A nanobody against TraK

The surface this nanobody covers is mostly helical, with an acidic stretch on one side and isoleucines mixed with basic residues on the other. It belongs to the conjugal transfer protein TraK from Caballeronia.

Target sequence: MEKMSLSQRIAAQVLAESTGPSGAVNRATFLGIQSEVQRAIEEGWSILAIHRALQDSGVISFGYQAFRRYVKALIIDKNLAGIRTNQR

Starting nanobody: DVQLVESGGGLVHPGGSLRLSCAASGRSISTYGMGWFRQAPGKDREFVAAINGDGSITYYADSVQGRFTISRDNDKNSVYLQMNSLKPEDTAVYYCAAALSVQDARYEELIEYWGRGTQVTVSS

Co-folded model of the target and the binder:
Amino acid sequence: MEKMSLSQRIAAQVLAESTGPSGAVNRATFLGIQSEVQRAIEEGWSILAIHRALQDSGVISFGYQAFRRYVKALIIDKNLAGIRTNQR
Amino acid sequence: DVQLVESGGGLVHPGGSLRLSCAASGRSISTYGMGWFRQAPGKDREFVAAINGDGSITYYADSVQGRFTISRDNDKNSVYLQMNSLKPEDTAVYYCAAALSVQDARYEELIEYWGRGTQVTVSS
């Protein structure tokens, strides 16, 4: 019997990672390694490779999609000087 | 949000040169992997070039290697594509693209933000 569609499984994963029991813990864990992740990105590693290395070594436990959102929100997206800004 | 606006396209004879510019607004792009893609009439959009945040790493499609140069000026929040020795097969709409890394910037499906595109036509 087919369980859930791939689309349904992806949606469930995203929701669990967004609202899971340790979302604040996951964000805090990421903030603690942010500089190392940023350096790896600038050295030419893929986001996927960085996630695998961190997960395999036990540094993080959260999934790839959550990791990408943290990378985007906490490393990549920045305000440019003088532009109307969201400082959150 | 990031807006990407390309400029510098136009009509040029074979063997000529053009310099495309991509101006970003809304956020700094200094941490993004940036790239250029192009789409010729009736063809899929294809990767052209990518550059990492500080410009130390670049990638090029085989078809443009040695003729095109990607660069960036983070102080101006801009990315450039110098296109030399242009050929008729370079005729396409060229799109600026932003991704979370230079590796992602090589793959259309991993792009976070797209520009509107600028037409380049190489013709006698």
């Amino acid at each position: 019997m087919e369980k859930m569609s791939l689309s349904q499984r992806i949606a469930a994963q995203v929701l669990a990672e967004s609202t899971g029991p340790s979302g604040a813990v996951n964000r805090a864990t990421f903030l603690g390694i942010q500089s190392e992740v940023q350096r790896a990105i600038e050295e030419g590693w893929s986001i996927l490779a960085i996630h695998r290395a961190l997960q395999d070594s036990g540094v993080i436990s959260f999934g790839y999609q959550a990791f990408r959102r943290y990378v985007k929100a906490l490393i990549i997206d920045k305000n440019l000087a003088g532009i109307r800004t969201n400082q959150r | 949000d990031v807006q990407l606006v390309e400029s510098g396209g136009g009509l040029v004879h074979p063997g000529g040169s053009l310099r495309l510019s991509c101006a970003a607004s809304g956020r700094s792009i200094s941490t993004y992997g940036m790239g250029w893609f192009r789409q010729a009439p009736g063809k899929d959009r294809e990767f052209v070039a990518a550059i990492n945040g500080d410009g130390s790493i670049t990638y090029y499609a085989d078809s443009v290697q040695g003729r095109f140069t990607i660069s960036r000026d983070n102080d101006k929040n801009s990315v450039y594509l110098q296109m030399n020795s242009l050929k008729p097969e370079d005729t396409a709409v060229y799109y600026c693209a932003a991704a979370l890394s230079v590796q992602d910037a090589r793959y259309e499906e991993l792009i976070e933000y797209w520009g509107r595109g600028t037409q380049v036509t190489v013709s006698s």

We number each chain sequentially, without an antibody scheme. CDR1 meets target I76 and D77, CDR2 faces E42 and E43, and CDR3 reaches from I47 to R68 and K72. Every structure and effect on binding here comes from computation, not experiment. Mutations are always in the nanobody, and each design is compared with the running best.

Design 1. T31I with N52F is predicted to diminish binding sharply. T31 in CDR1 and N52 in CDR2 had hydrogen-bonded to the target backbone at I76 and E42. Neither greasy replacement has a polar group to offer, and the nanobody can no longer be placed reliably.

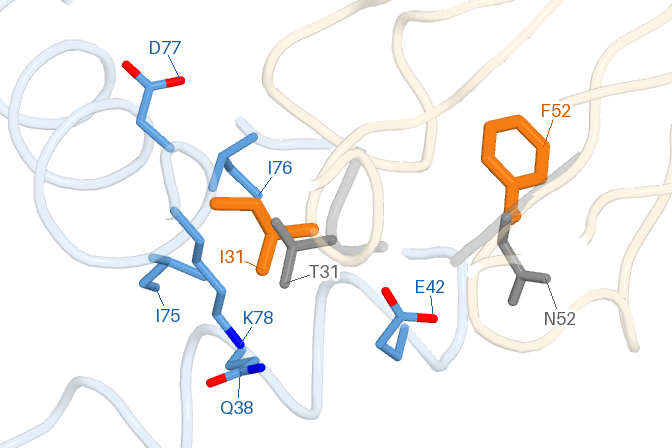
T31I and N52F overlaid on the earlier pose near target E42 and I76, with old side chains gray, new ones orange and target residues blue. Throughout, dashed lines are the polar contacts of just the one model drawn; the text follows the consensus of the predictions, so the two can differ.

Design 2. T31N is favored by the calculation and becomes the running best. Asparagine still rests against target I76 and gives up touching K78, while its hydrogen bond goes to the backbone of I75 instead of I76. The longer polar side chain probably reaches a better partner.

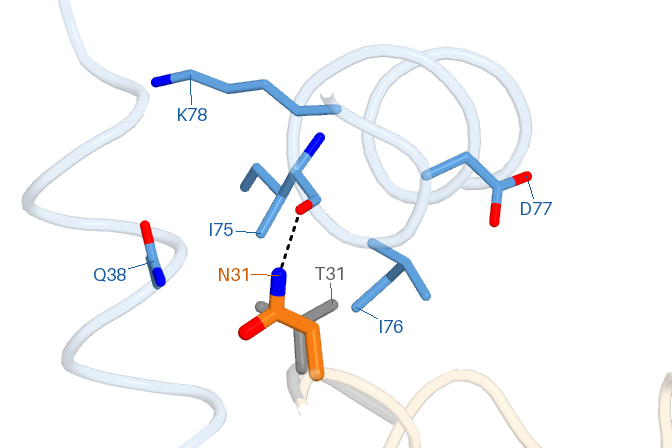
T31N beside target I75, I76 and K78.

Design 3. With G53S, predicted binding is reduced. Glycine's backbone had hydrogen-bonded to target E42, whereas serine only grazes it. An unfavorable approach between nanobody D54 and E42 also disappears, but apparently that does not compensate.

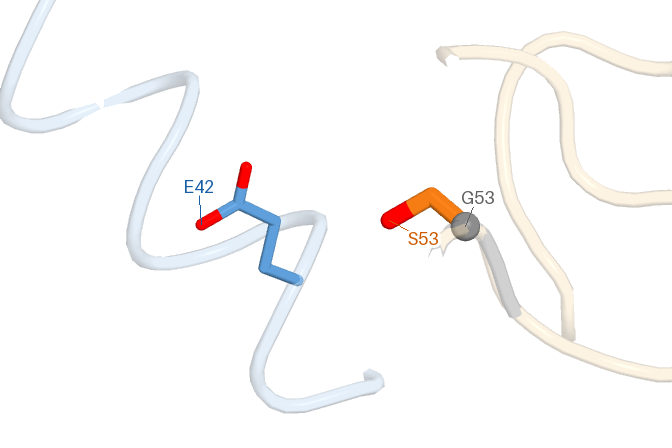
G53S beside target E42.

Design 4. E112I with Y113L is strongly disfavored by the calculation. In CDR3, E112 had formed a salt bridge with target R68, and Y113 a hydrogen bond with K72. Aliphatic side chains can supply neither, which may be why no dependable pose emerges.

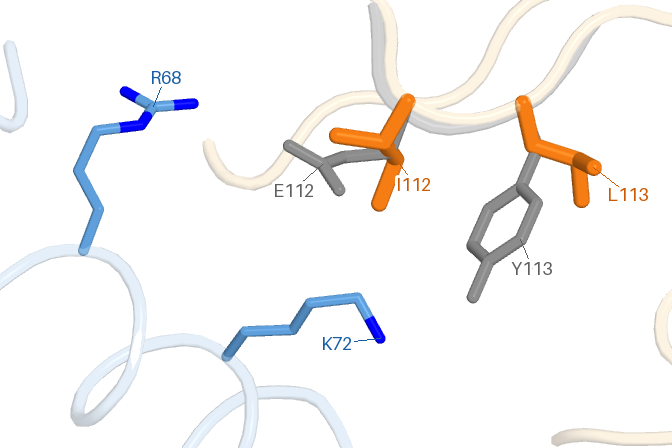
E112I and Y113L overlaid on the earlier pose near target R68 and K72.

Design 5. Y32W is predicted to be deleterious. Tryptophan lies against target I76 and D77 but loses the tyrosine's hydrogen bond to D77. Nanobody E112 gains a salt bridge with K72, yet the hydroxyl seems to be worth more.

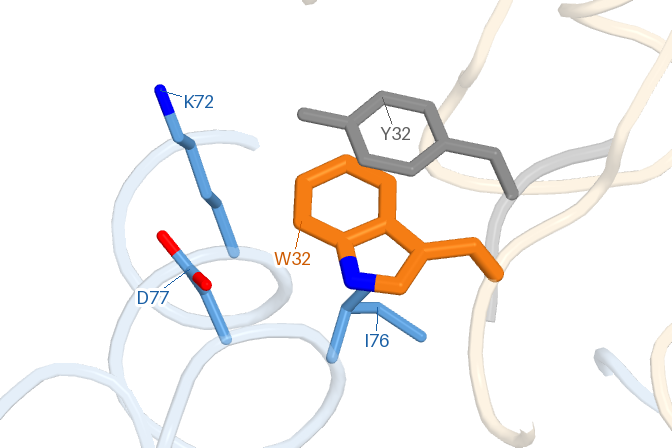
Y32W with target K72, I76 and D77.

Design 6. For N52K with L100M, predicted binding is greatly reduced, and the pose is uncertain. Lysine might seem a natural partner for target E42, but N52 was bonding to its backbone. Meanwhile, L100 in CDR3 had nestled among target I47, R68, K72 and I76, where flexible methionine may fit less well. We cannot separate the effects.

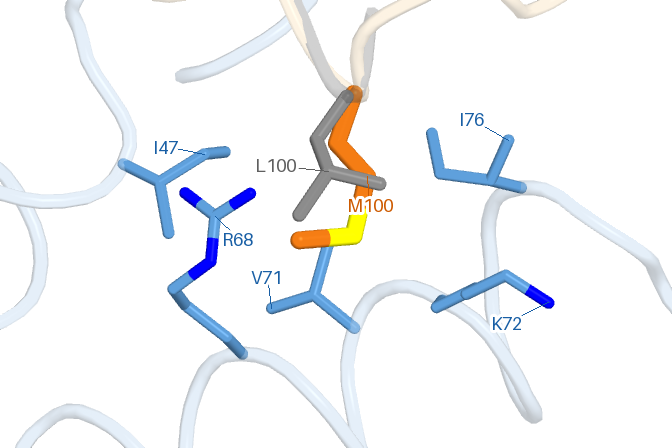
L100M among target I47, R68, V71, K72 and I76.

Design 7. S101A is predicted to diminish binding severely. This CDR3 serine had sat against target I47, and removing only its hydroxyl leaves no trustworthy pose. The contacts do not explain so large an effect, though the hydroxyl might help shape the loop.

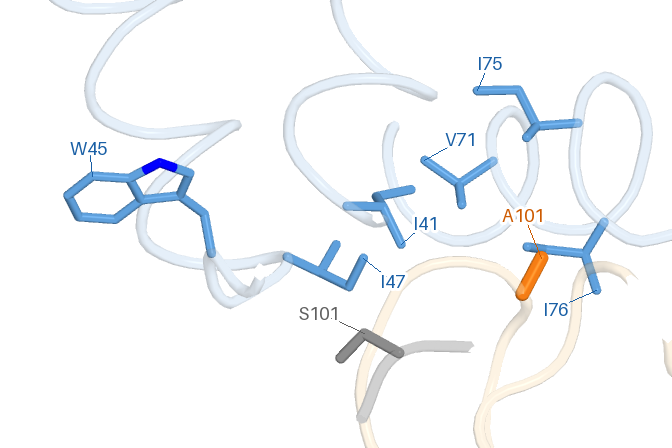
S101A overlaid on the earlier pose near target I41, W45 and I47.

Design 8. The calculation heavily disfavors N52I with I57P and cannot settle on a complex. Isoleucine cannot reproduce N52's hydrogen bond to the target E42 backbone. Proline replaces a side chain that leaned on E43, and it could also distort CDR2.

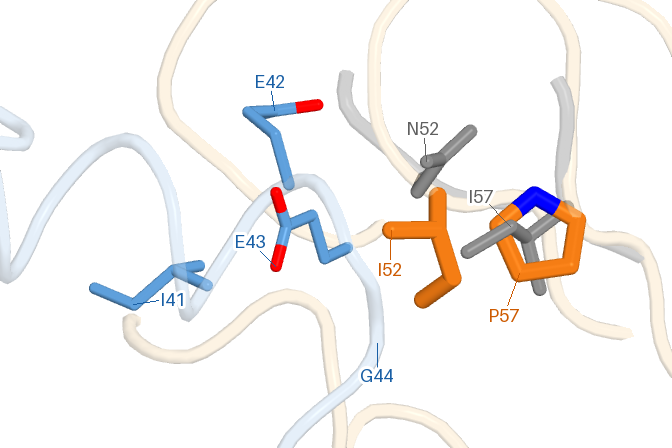
N52I and I57P overlaid on the earlier pose near target E42 and E43.

Design 9. Y32F with D54S is predicted to diminish binding. Serine turns a like-charge encounter with target E42 into a hydrogen bond, and nanobody N52 and E112 gain polar contacts. However, phenylalanine drops the bond to target D77, and L100 loses touch with I76. Given design 5, we suspect the missing tyrosine hydroxyl.

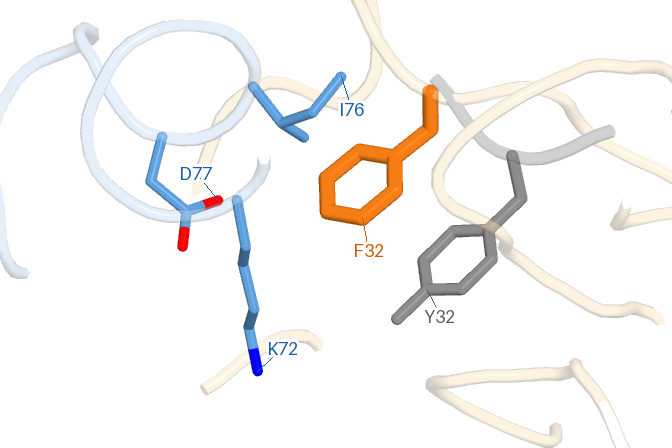
Y32F with target K72, I76 and D77.

Design 10. N31T with S101R is predicted to be highly deleterious, with no credible pose. The reversion gives up N31's bond to the target I75 backbone, but the starting nanobody docked with threonine there. That points to arginine, probably too bulky for serine's place against target I47 and poorly suited to the basic residues nearby.

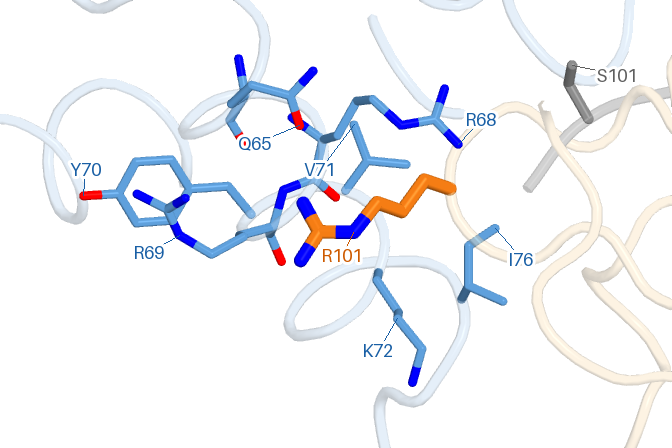
S101R overlaid on the earlier pose near target R68, V71 and K72.

Design 11. With Y32W and L100D, predicted binding is drastically reduced and the placement is unreliable. Tryptophan alone lost the bond to target D77 but still docked, so aspartate likely does the further damage. Although target R68 and K72 are positive, the spot between I47 and I76 appears to need a hydrophobic occupant.

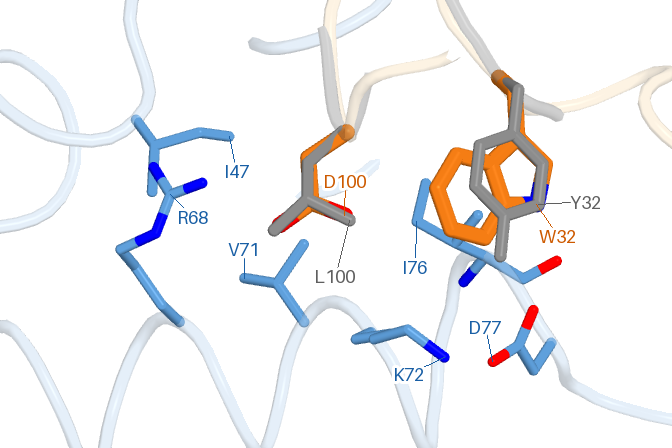
Y32W and L100D overlaid on the earlier pose near target I47, R68, I76 and D77.

Design 12. D54S with I57L is predicted to boost binding, and both are carried into the running best. Serine again replaces repulsion with a hydrogen bond to target E42, and N52 adds a bond to that glutamate. Leucine keeps the contact with E43. Charge relief is a plausible cause, though neither mutation is tested alone.

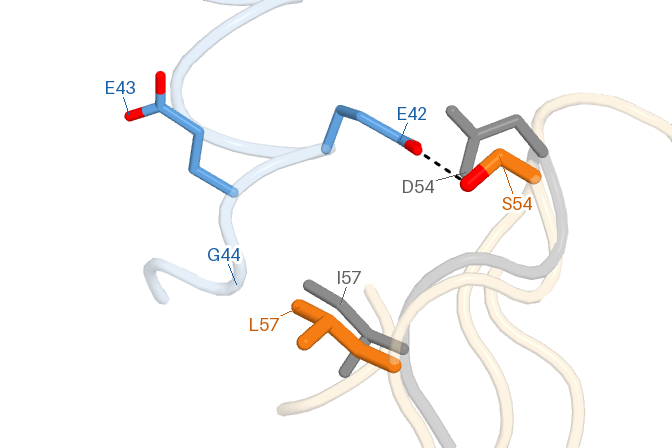
D54S and I57L beside target E42 and E43.

Design 13. L57W is strongly disfavored by the calculation. Tryptophan still contacts target E43, but nanobody N52 loses its newly gained bond to E42. Perhaps the large ring disturbs how CDR2 sits.

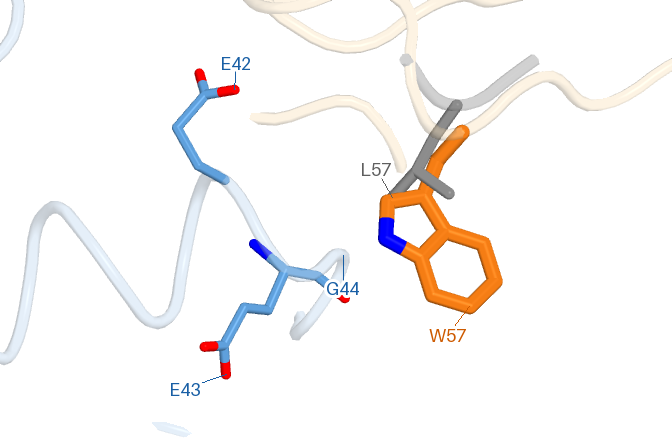
L57W beside target E42, E43 and G44.

Design 14. R27Y with Y32H is predicted to diminish binding markedly. Both CDR1 links to target D77 disappear, the arginine's salt bridge and the tyrosine's hydrogen bond. Y27 touches target L80 instead, and H32 keeps only I76. The pose shifts, N31 leaves I75 and I76 for Q38, and Y113 loses its bond to K72, suggesting that D77 helps hold the nanobody in register.

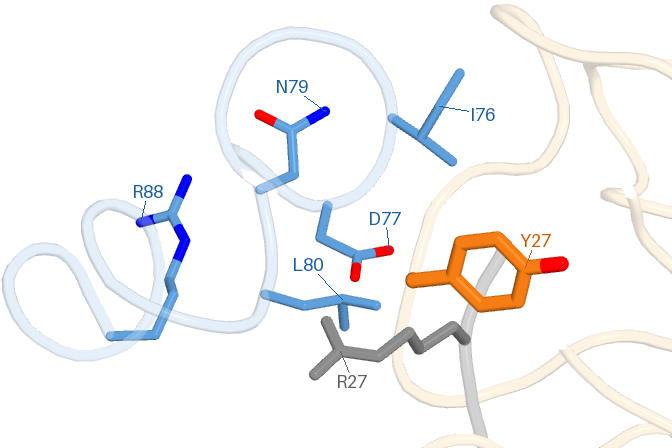
R27Y near target I76, D77 and L80.

Design 15. For S56Q with D104N, predicted binding is much reduced, and no convincing pose remains. S56 in CDR2 had only brushed target E42, while D104 in CDR3 formed a salt bridge with R68. Losing that charge is the likelier cause, though the pair leaves this unproven.

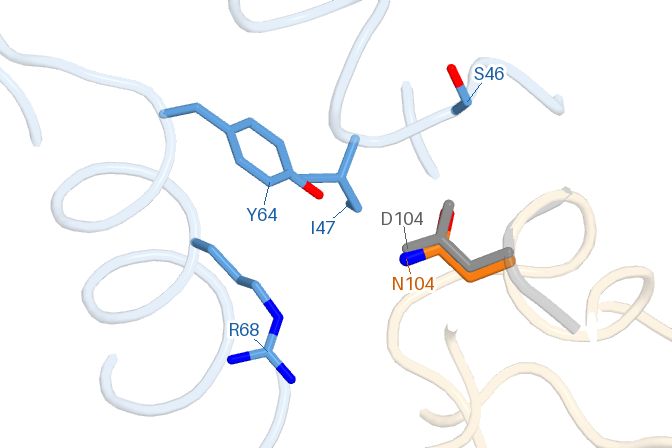
D104N near target S46, I47 and R68.

Design 16. With G53A and L110N, predicted binding is improved, giving a new running best. G53 had by now only slight contact with target E42; A53 restores the backbone hydrogen bond, and nanobody Q103 gains contact with target W45. Position 110 in CDR3 hardly meets R68 before or after. Serine at 53 lost this bond, but its neighbors differed, so the effect may depend on context. Neither mutation can take sole credit.

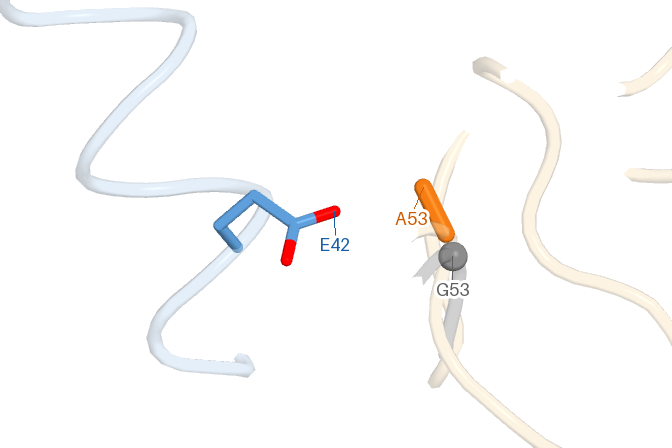
G53A beside target E42.

Design 17. N52T with S101Q is predicted to be very deleterious, and the pose is in doubt. Both replacements are polar, but threonine may be too short for N52's bonds to the target E42 backbone and side chain. Glutamine may not mimic serine's fit against I47.

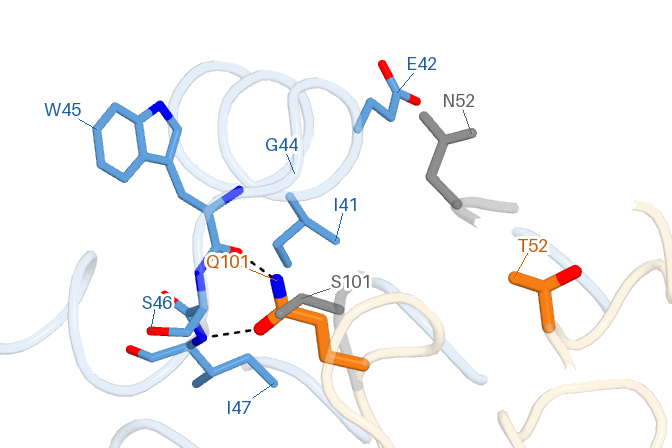
N52T and S101Q near target E42, W45 and I47.

Design 16 is therefore the overall best, carrying T31N, G53A, D54S, I57L and L110N. Its interface is modelled with confidence, and its predicted binding is much improved over the start.

Final nanobody: DVQLVESGGGLVHPGGSLRLSCAASGRSISNYGMGWFRQAPGKDREFVAAINASGSLTYYADSVQGRFTISRDNDKNSVYLQMNSLKPEDTAVYYCAAALSVQDARYEENIEYWGRGTQVTVSS

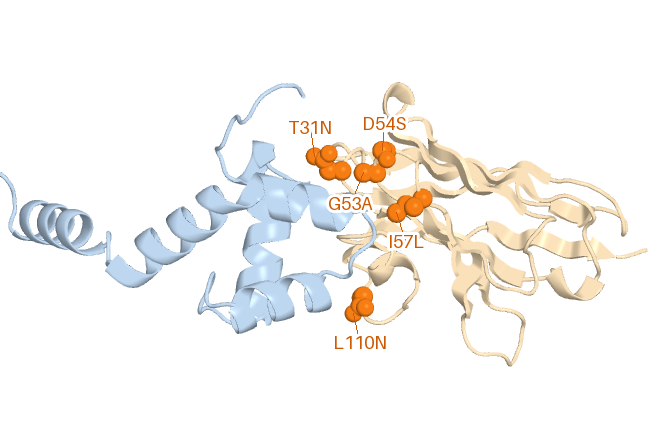
The final complex, with the target pale blue, the nanobody pale orange and side chains that differ from the start as orange spheres.

So what does this target want? Around its E42 and E43, the predictions favor a compact, uncharged CDR2: N52 and S54 for hydrogen bonds, alanine at 53, and leucine rather than tryptophan at 57. Along target I75 to D77, they favor N31 to reach the backbone, with the hydroxyl of Y32 and the charge of R27 facing the aspartate.

In CDR3, they favor hydrophobic L100 between target I47 and I76, serine specifically at 101, acidic D104 and E112 against R68, and Y113 against K72. Several of these preferences rest on paired mutations and remain tentative. The calculations argue against stripping those polar partners, putting a charge at 100, or replacing N52 or S101.